Interface mutations in a minibinder against a Tylenchina FCH domain-containing protein

The binder covers a helical surface on a GMIP/FCHO2-like FCH domain-containing protein from Tylenchina, where leucine, valine and aromatic side chains lie among charged and polar ones. The target sequence, which may be a single domain of the protein, is: MIIDYSAHFWGDKHIGYNVLYDHMKKGEDSVHELLTFIKERASMEDDILKCLNRQLIKASTYTTNNGSLADAWRLTKNALEFWIEIKTKLVHNLGDLSRDVFRYQEELIKIRKKAKDIETLEAINLMQTTTTCLQKAKETYLQRCAEVINLKNSSKDWTSTNTKEYLKLNKK

The starting design is a 79-residue minibinder that meets this surface mainly through its first helix: SNIPVNSREGDEGIFALRYFLLEFGTLNPIVAEKYEENAERLINGDFESMDDVTELVDEVADESGSPAMEQVREFFRSQ

Structure prediction before any mutation:
């Protein structure tokens, strides 16, 4: 009977490698989702800025037209200018964050690719070592089988007085 | 468990904190001020440990009174 040790070794090593690879890949997907969300938010805020600037133009016009309401329109204009400044800074800072997250994602991809290359080389070396060990085990097994056959042949030449040693051989 | 500041999880936590401070700074001027005061530190990840990151979150939550920052505090303390 030939025992297939190679399937168990490769199964265990292969499962471990796949778990590490999948873990690294899921982490990259999470960073990509963060990047996409930030970029979409920056785009939405930029669209809001366009709307606020249209309102600012109107408020500026109305400030010059109304005596009793001029102060209320001036406050409205100032509030719009305040929010536009905040949103402008927000869009800029989200842009900076998205660029930093993008560079980080590129670094993760490089690390994963390097790790895959190294793991492939280690897997090849392990395959060669395992194959060598299995070949030596097969040679040892065949040698022991030959030793058992030779001891049985030698016991045919012996008298029946050494039955205990013959029984030990047959148990092997 | 403690997340090392120079780990993948630590870097991603700091990115999330940058986003939360920017987001909630639109609603709370004190949160916006804390972002500006710490912008270089946040951009460069200049923290000695994640405990230092959590101390910043604690400071912002305490000084701002922001309910959103209380939730951010709970997140970072649960790490």
């Amino acid at each position: 009977m030939i025992i297939d040790y190679s399937a168990h070794f490769w199964g265990d090593k292969h499962i471990g490698y796949n778990v590490l690879y999948d873990h690294m890949k899921k982490g990259e997907d999470s960073v990509h989702e963060l990047l996409t969300f930030i970029k979409e938010r920056a785009s939405m805020e930029d669209d809001i800025l366009k709307c606020l600037n249209r309102q600012l133009i109107k408020a500026s016009t109305y400030t010059t037209n109304n005596g009793s309401l001029a102060d209320a329109w001036r406050l409205t204009k100032n509030a719009l200018e305040f929010w536009i400044e905040i949103k402008t800074k927000l869009v800029h800072n989200l842009g900076d964050l998205s660029r930093d997250v993008f560079r980080y994602q590129e670094e993760l991809i490089k690390i994963r690719k390097k790790a895959k290359d190294i793991e492939t080389l280690e897997a090849i070396n392990l395959m060669q070592t395992t194959t060598t060990c299995l070949q030596k085990a097969k040679e040892t097994y065949l040698q022991r089988c030959a030793e058992v056959i030779n001891l049985k042949n030698s016991s045919k030449d012996w008298t029946s007085t050494n039955t205990k040693e013959y029984l030990k051989l047959n148990k092997k | 468990s403690n997340i090392p500041v120079n780990s993948r999880e630590g870097d991603e936590g700091i990115f999330a904190l940058r986003y939360f401070l920017l987001e909630f700074g639109t609603l709370n001027p004190i949160v916006a001020e804390k972002y500006e005061e710490n912008a270089e530190r946040l951009i460069n990840g200049d923290f000695e440990s994640m405990d230092d990151v959590t101390e910043l979150v604690d400071e912002v939550a305490d000084e701002s009174g922001s309910p959103a920052m209380e939730q951010v505090r709970e997140f970072f303390r649960s790490q």

All structures and effects on binding described here come from computation, not from measurement. Each variant is made from the incumbent, the best design so far, and is compared with it. Mutations are always in the binder, and residues belong to the binder unless assigned to the target.

The first variant combines E12D and E23Q in helix 1. Glu12 lies against target Val31 and Tyr104 and hydrogen-bonds to the latter, while Glu23 forms a salt bridge with target Arg41. The predicted interaction loses strength against the incumbent. The variant cannot be placed reliably on the target, but shorter reach at position 12 and loss of charge at position 23 are both plausible costs.

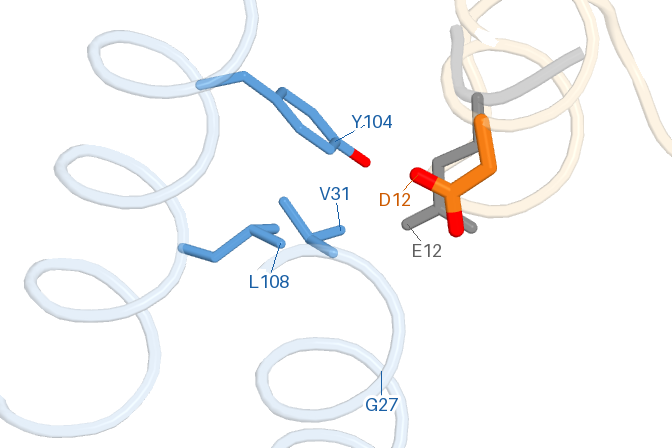
E12D beside target Val31 and Tyr104, with the old side chain in gray, the new one in orange and target residues in blue. Here and below, any dashes link polar atoms that lie close in one sampled model; some don't hold up in repeat predictions, and the text doesn't count them.

D11E and R18K each preserve a charge. Asp11 rests on target Tyr104, and Arg18 lies along target Leu97 while pairing with target Asp100. Swapping in the two is expected to leave a much weaker binder. No dependable pose emerges. Lysine may reproduce arginine's broad, flat contact with a carboxylate poorly, although the longer acid at position 11 could also contribute.

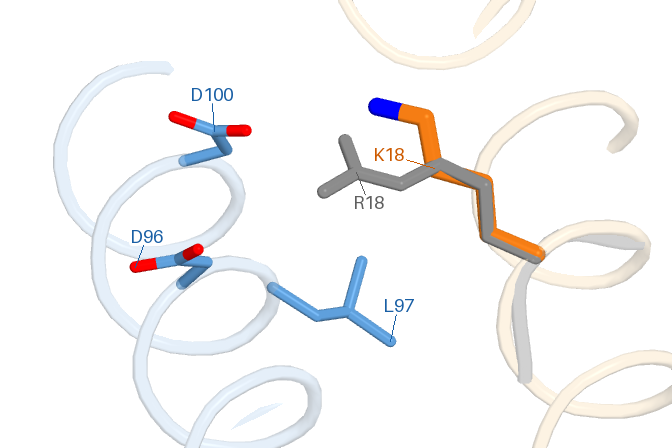
R18K near target Asp96, Leu97 and Asp100, with the variant laid onto the earlier pose.

The next pair is F15W and Y35Q. Phe15 sits against target Asp100, Val101 and Tyr104, whereas Tyr35, in helix 2, only grazes target Asn93. Predicted affinity falls sharply, and the bound arrangement is uncertain. Because Phe15 is the more engaged residue, a poor fit of the larger indole ring is the likelier explanation.

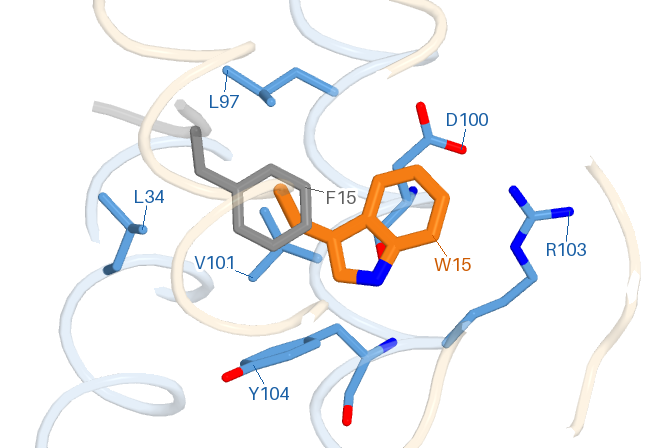
F15W among target Asp100, Val101 and Tyr104, with the variant laid onto the earlier pose.

R18K is then paired with L22R, altering both the arginine that bridges to target Asp100 and the leucine that touches target Asn93. The modelled interaction loses a great deal of strength, and its geometry is unresolved. Beyond any cost of the lysine, arginine at position 22 would bring a charge close to the target's nonpolar leucines.

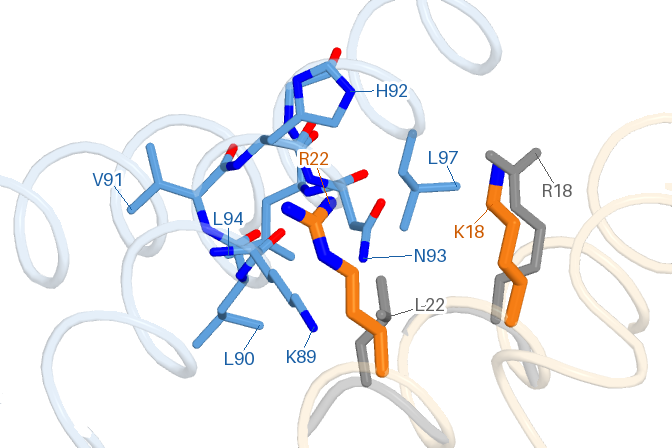
L22R and R18K near target Leu90, Asn93, Leu94 and Leu97, overlaid on the earlier pose.

R18Y and L22Y put aromatic rings at the same two sites, which contact target Leu97, Asp100 and Asn93. These substitutions are predicted to make a far weaker binder, with no trustworthy placement. Tyrosine cannot replace the salt bridge, and two rigid rings a helical turn apart may crowd the interface.

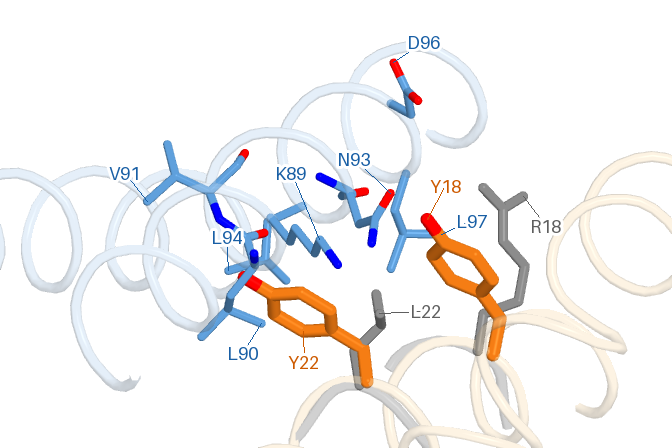
L22Y and R18Y near target Asn93, Asp96 and Leu97, overlaid on the earlier pose.

Another variant of the starting design carries N6D and L22I. Asn6 lies in a loop without lasting target contact, and Leu22 touches target Asn93. Computed affinity rises sharply, and this variant becomes the incumbent. Ile22 reaches target Leu94 and Leu97 as well as Asn93, while Asp6 makes no steady contact. Elsewhere, Thr26 gains contact with target Ile86 and Asp11 gains a hydrogen bond to target Tyr104, as Arg8 and Glu12 lose theirs. A better fit of the branched isoleucine against the target leucines is the likely reason, though its effect is not separated from that of N6D.

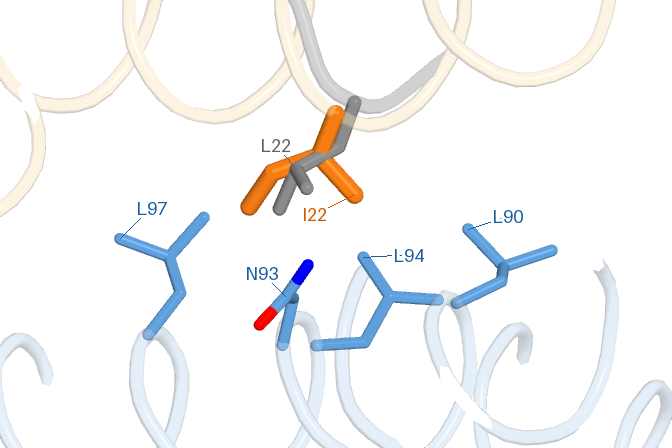
L22I with target Leu90, Asn93, Leu94 and Leu97.

D11T and Y19A are made on this background, where Asp11 hydrogen-bonds to target Tyr104, and Tyr19 lies against target Phe37 and Leu94 and hydrogen-bonds to target Arg41. The predicted interaction is weaker than the incumbent's. In a shifted pose, Thr11 still touches target Tyr104 but without the hydrogen bond, and Ala19 contacts target Tyr141 in place of the former partners. Removing the ring probably leaves a hydrophobic patch poorly covered.

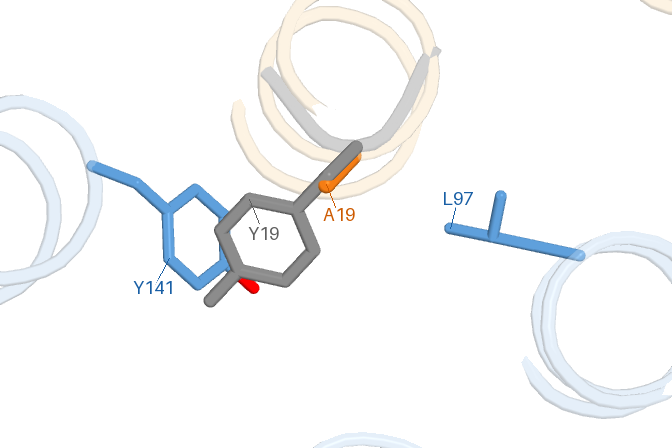
Y19A with target Leu97 and Tyr141, the old binder laid onto the new pose.

Y19F and E23I change both partners of target Arg41, which hydrogen-bonds to Tyr19 and forms a salt bridge with Glu23. Introducing them is expected to give a much weaker binder. The new contacts cannot be assigned, but neither side chain offers the target arginine a polar group, so its charge may be covered without compensation.

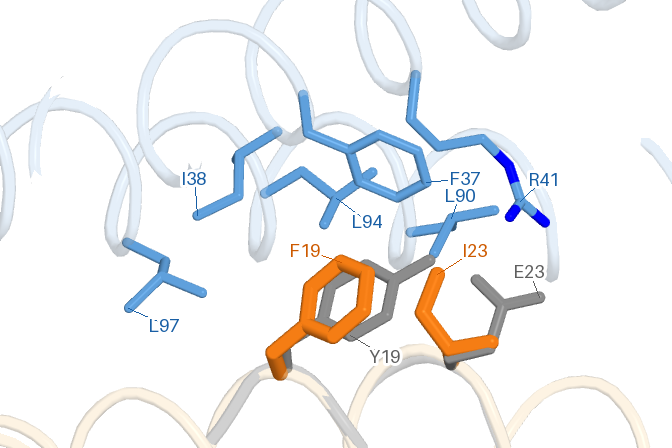
Y19F and E23I around target Phe37, Arg41 and Leu94.

E12D is next combined with E36W. In the incumbent, Glu12 hydrogen-bonds to target Ser30 and touches target Val31, while Glu36 in helix 2 brushes target Lys89. Predicted affinity is far down, and no pose is well supported. Aspartate may be too short to keep the contacts of Glu12, but the bulky tryptophan could equally be responsible.

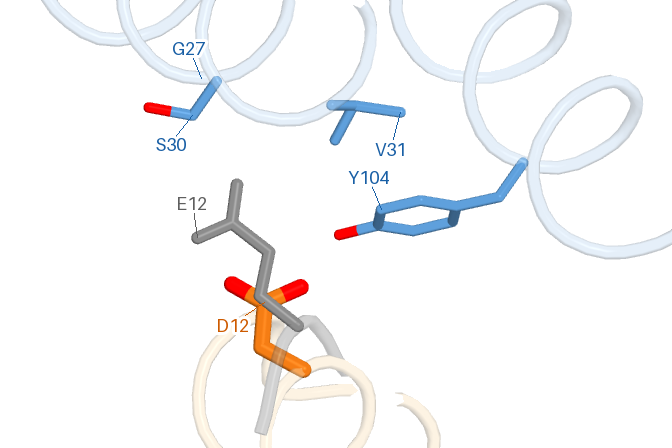
E12D near target Ser30, Val31 and Tyr104.

F15L and Y19S replace two aromatic residues of helix 1. Phe15 now contacts target Leu34, Leu97, Asp100, Val101 and Tyr104, and Tyr19 covers target Phe37 and Leu94. The computed interaction loses much of its strength, leaving no reliable bound model. The smaller side chains presumably cannot fill the middle of the interface.

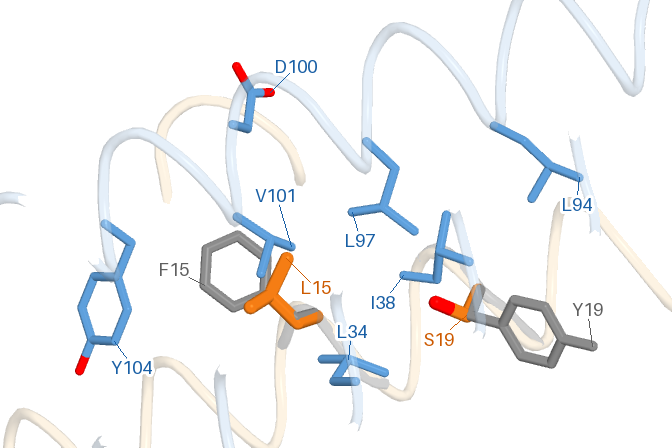
F15L and Y19S facing target Leu34, Leu94, Leu97 and Val101, overlaid on the earlier pose.

E12L and I43R alter the glutamate beside target Ser30 and Val31 and a helix 2 isoleucine that scarcely reaches target Asp100. Swapping them in yields a stronger predicted binder, and both are carried forward. The pose shifts, with Leu12 lightly touching target Val31 and Leu34. Arg43 forms a salt bridge with target Asp100, despite the like charge of target Arg103 nearby. The added ion pair is a plausible source of the gain, and a nonpolar residue at position 12 may also help.

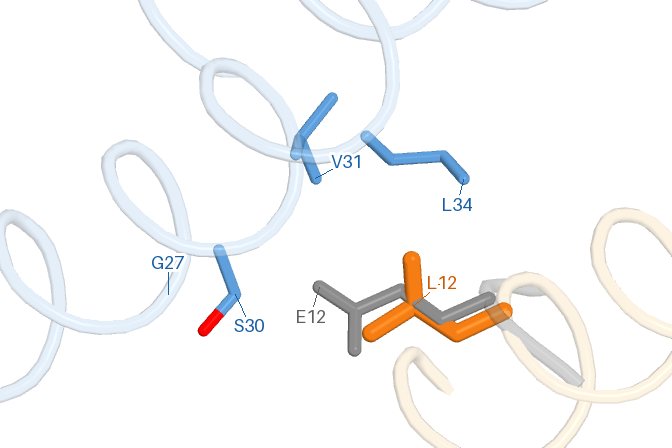
E12L beside target Ser30, Val31 and Leu34.

F15W and Y19M act on the phenylalanine seated among target Leu34, Leu97 and Val101 and on the tyrosine spanning target Phe37, Leu94 and Arg41. Modelled affinity drops steeply, and the binder has no well-defined position. Tryptophan may be too large for its site, while flexible methionine lacks the flat face of the ring it replaces.

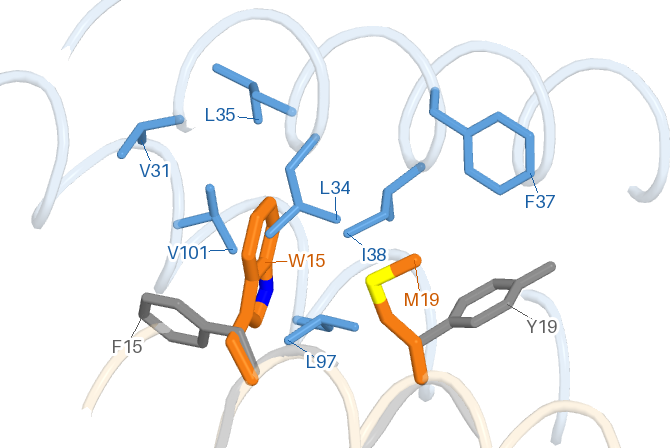
F15W and Y19M near target Leu34, Phe37, Leu97 and Val101, overlaid on the earlier pose.

R8V and D11R lie near the start of helix 1, where Arg8 touches target Gly27 and Asp11 hydrogen-bonds to target Tyr104. The predicted interaction gains strength, making this variant the incumbent. In an adjusted pose, Val8 keeps the contact with target Gly27, and Arg11 lies against target Tyr104 without the hydrogen bond. These contacts do not explain the gain, although arginine might suit the nearby target Glu107 better than aspartate does.

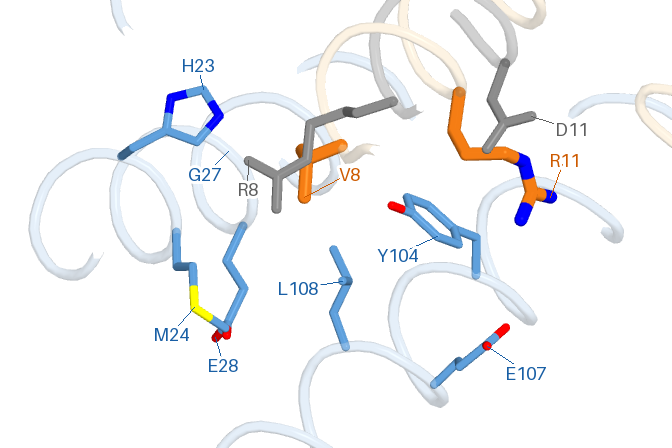
R8V and D11R with target Gly27, Tyr104, Glu107 and Leu108.

E9D and Y19F shorten a glutamate that skims target His23 and remove the hydroxyl from the tyrosine bonded to target Arg41. The result is expected to bind about equally well, so the incumbent stays. The pose moves, Asp9 has no steady partner, and Phe19 lies against target Phe37, Leu94 and Leu97. The ring thus seems to matter more than its hydroxyl, which points toward E23I in the earlier Y19F variant, although the backgrounds differ.

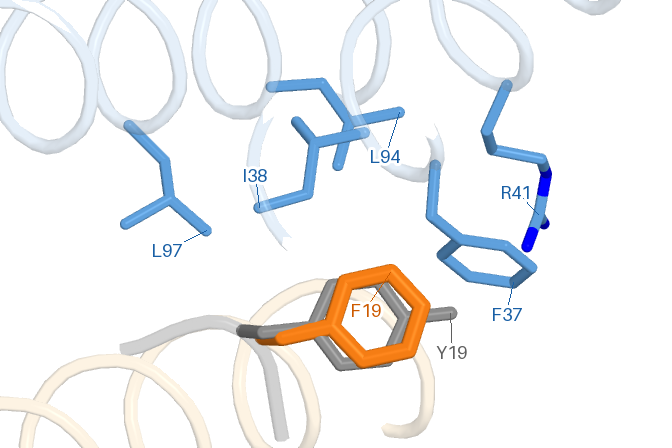
Y19F among target Phe37, Arg41, Leu94 and Leu97.

E9S and L12I change the same glutamate near target His23 and the leucine that now rests on target Ser30 and Val31. Predicted affinity is essentially flat, and neither is kept. After a shift in pose, Ser9 grazes target Lys25 and Ile12 contacts target Met24 and Val31. This end of the interface appears to accept either aliphatic shape.

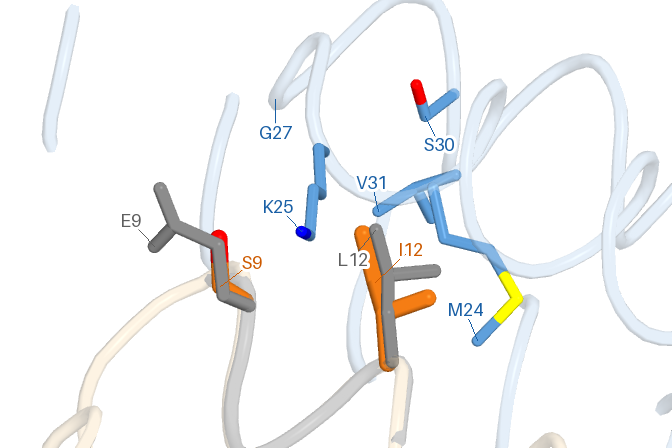
L12I and E9S near target Met24, Lys25 and Val31, the old binder laid onto the new pose.

E9D is also combined with G13L. Glu9 has only its marginal contact with target His23, and Gly13 has no lasting one. The modelled interaction keeps about the strength of the incumbent, which is retained. Although the pose changes, neither new side chain engages the target steadily, which probably accounts for the result.

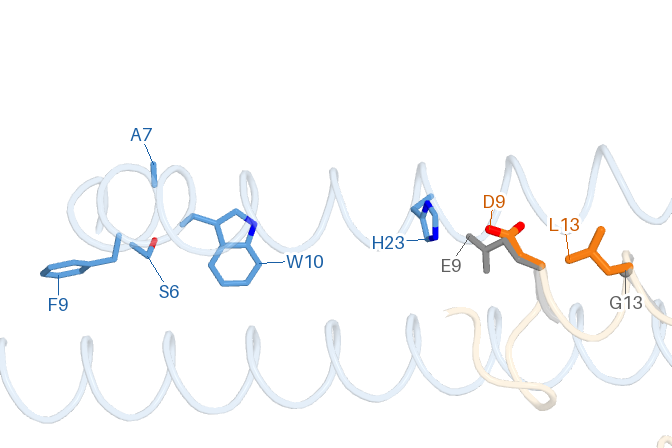
E9D and G13L with target Phe9, Trp10 and His23.

R11F and E23H replace the arginine on target Tyr104 and the glutamate paired with target Arg41. Together they are predicted to leave a much weaker binder. In the altered pose, Phe11 still meets target Tyr104, and His23 hydrogen-bonds to target Arg41 and touches target Leu90 and Leu94. Tyr19 gains contact with target Ile38 and Leu97 but loses its hydrogen bond to target Arg41. The extra packing apparently cannot make up for the salt bridge, though losing the charge of Arg11 may matter too.

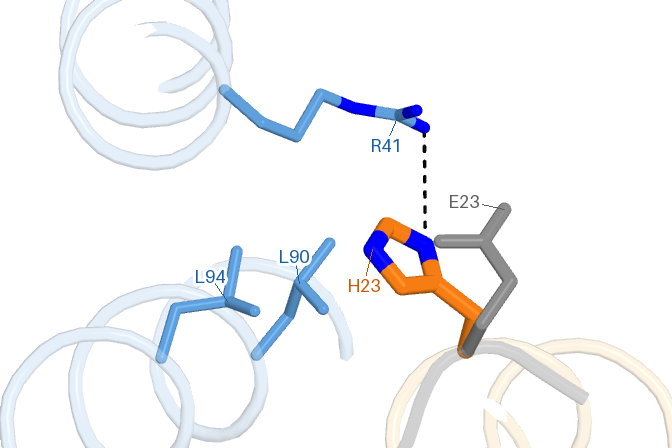
E23H beside target Arg41, Leu90 and Leu94.

G13Q in helix 1 and F75V in helix 4 affect residues with no persistent target contact. Computed affinity is about level, and the incumbent stands. The pose shifts, but both new residues remain without steady partners, consistent with a minor role in binding.

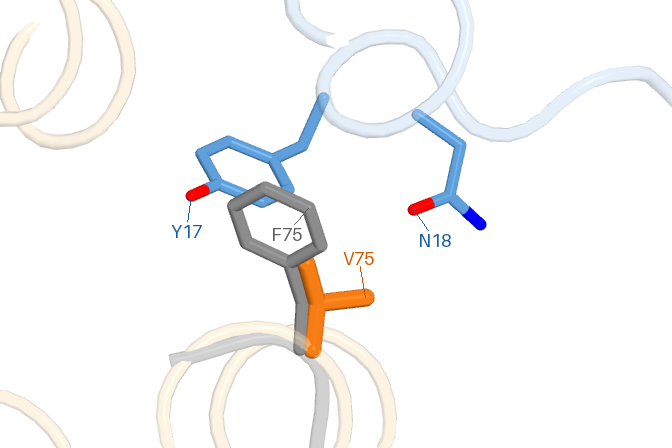
F75V with target Tyr17 and Asn18, the old binder laid onto the new pose.

The best design overall carries N6D, R8V, D11R, E12L, L22I and I43R. It is predicted to bind far better than the starting design, through a confidently modelled interface. Its sequence is: SNIPVDSVEGRLGIFALRYFLIEFGTLNPIVAEKYEENAERLRNGDFESMDDVTELVDEVADESGSPAMEQVREFFRSQ

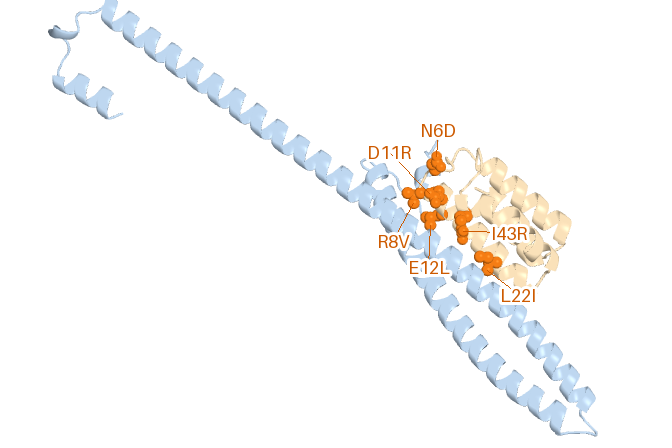
The whole final complex, with the target in pale blue, the binder in pale orange and side chains that differ from the start as orange spheres.

Because every variant changes two residues, preferences at single positions are inferences. The predictions favor a hydrophobic core along helix 1: phenylalanine at position 15 against target Leu34, Leu97, Val101 and Tyr104, tyrosine or phenylalanine at 19 over target Phe37 and Leu94, and isoleucine at 22 against target Asn93, Leu94 and Leu97. Thr26 extends this surface to target Ile86 and Leu90. Around the core they favor complementary charges, with Glu23 facing target Arg41 and both Arg18 and Arg43 facing target Asp100. Near the start of the helix, the preferred combination is valine at 8, arginine at 11 and leucine or isoleucine at 12, while positions 9, 13 and 75 tolerate the changes tried. The predictions disfavor variants with tryptophan or leucine at 15, a nonaromatic residue at 19, arginine or tyrosine at 22, aspartate at 12, a neutral residue at 23, or a replacement for Arg18, even one as similar as lysine.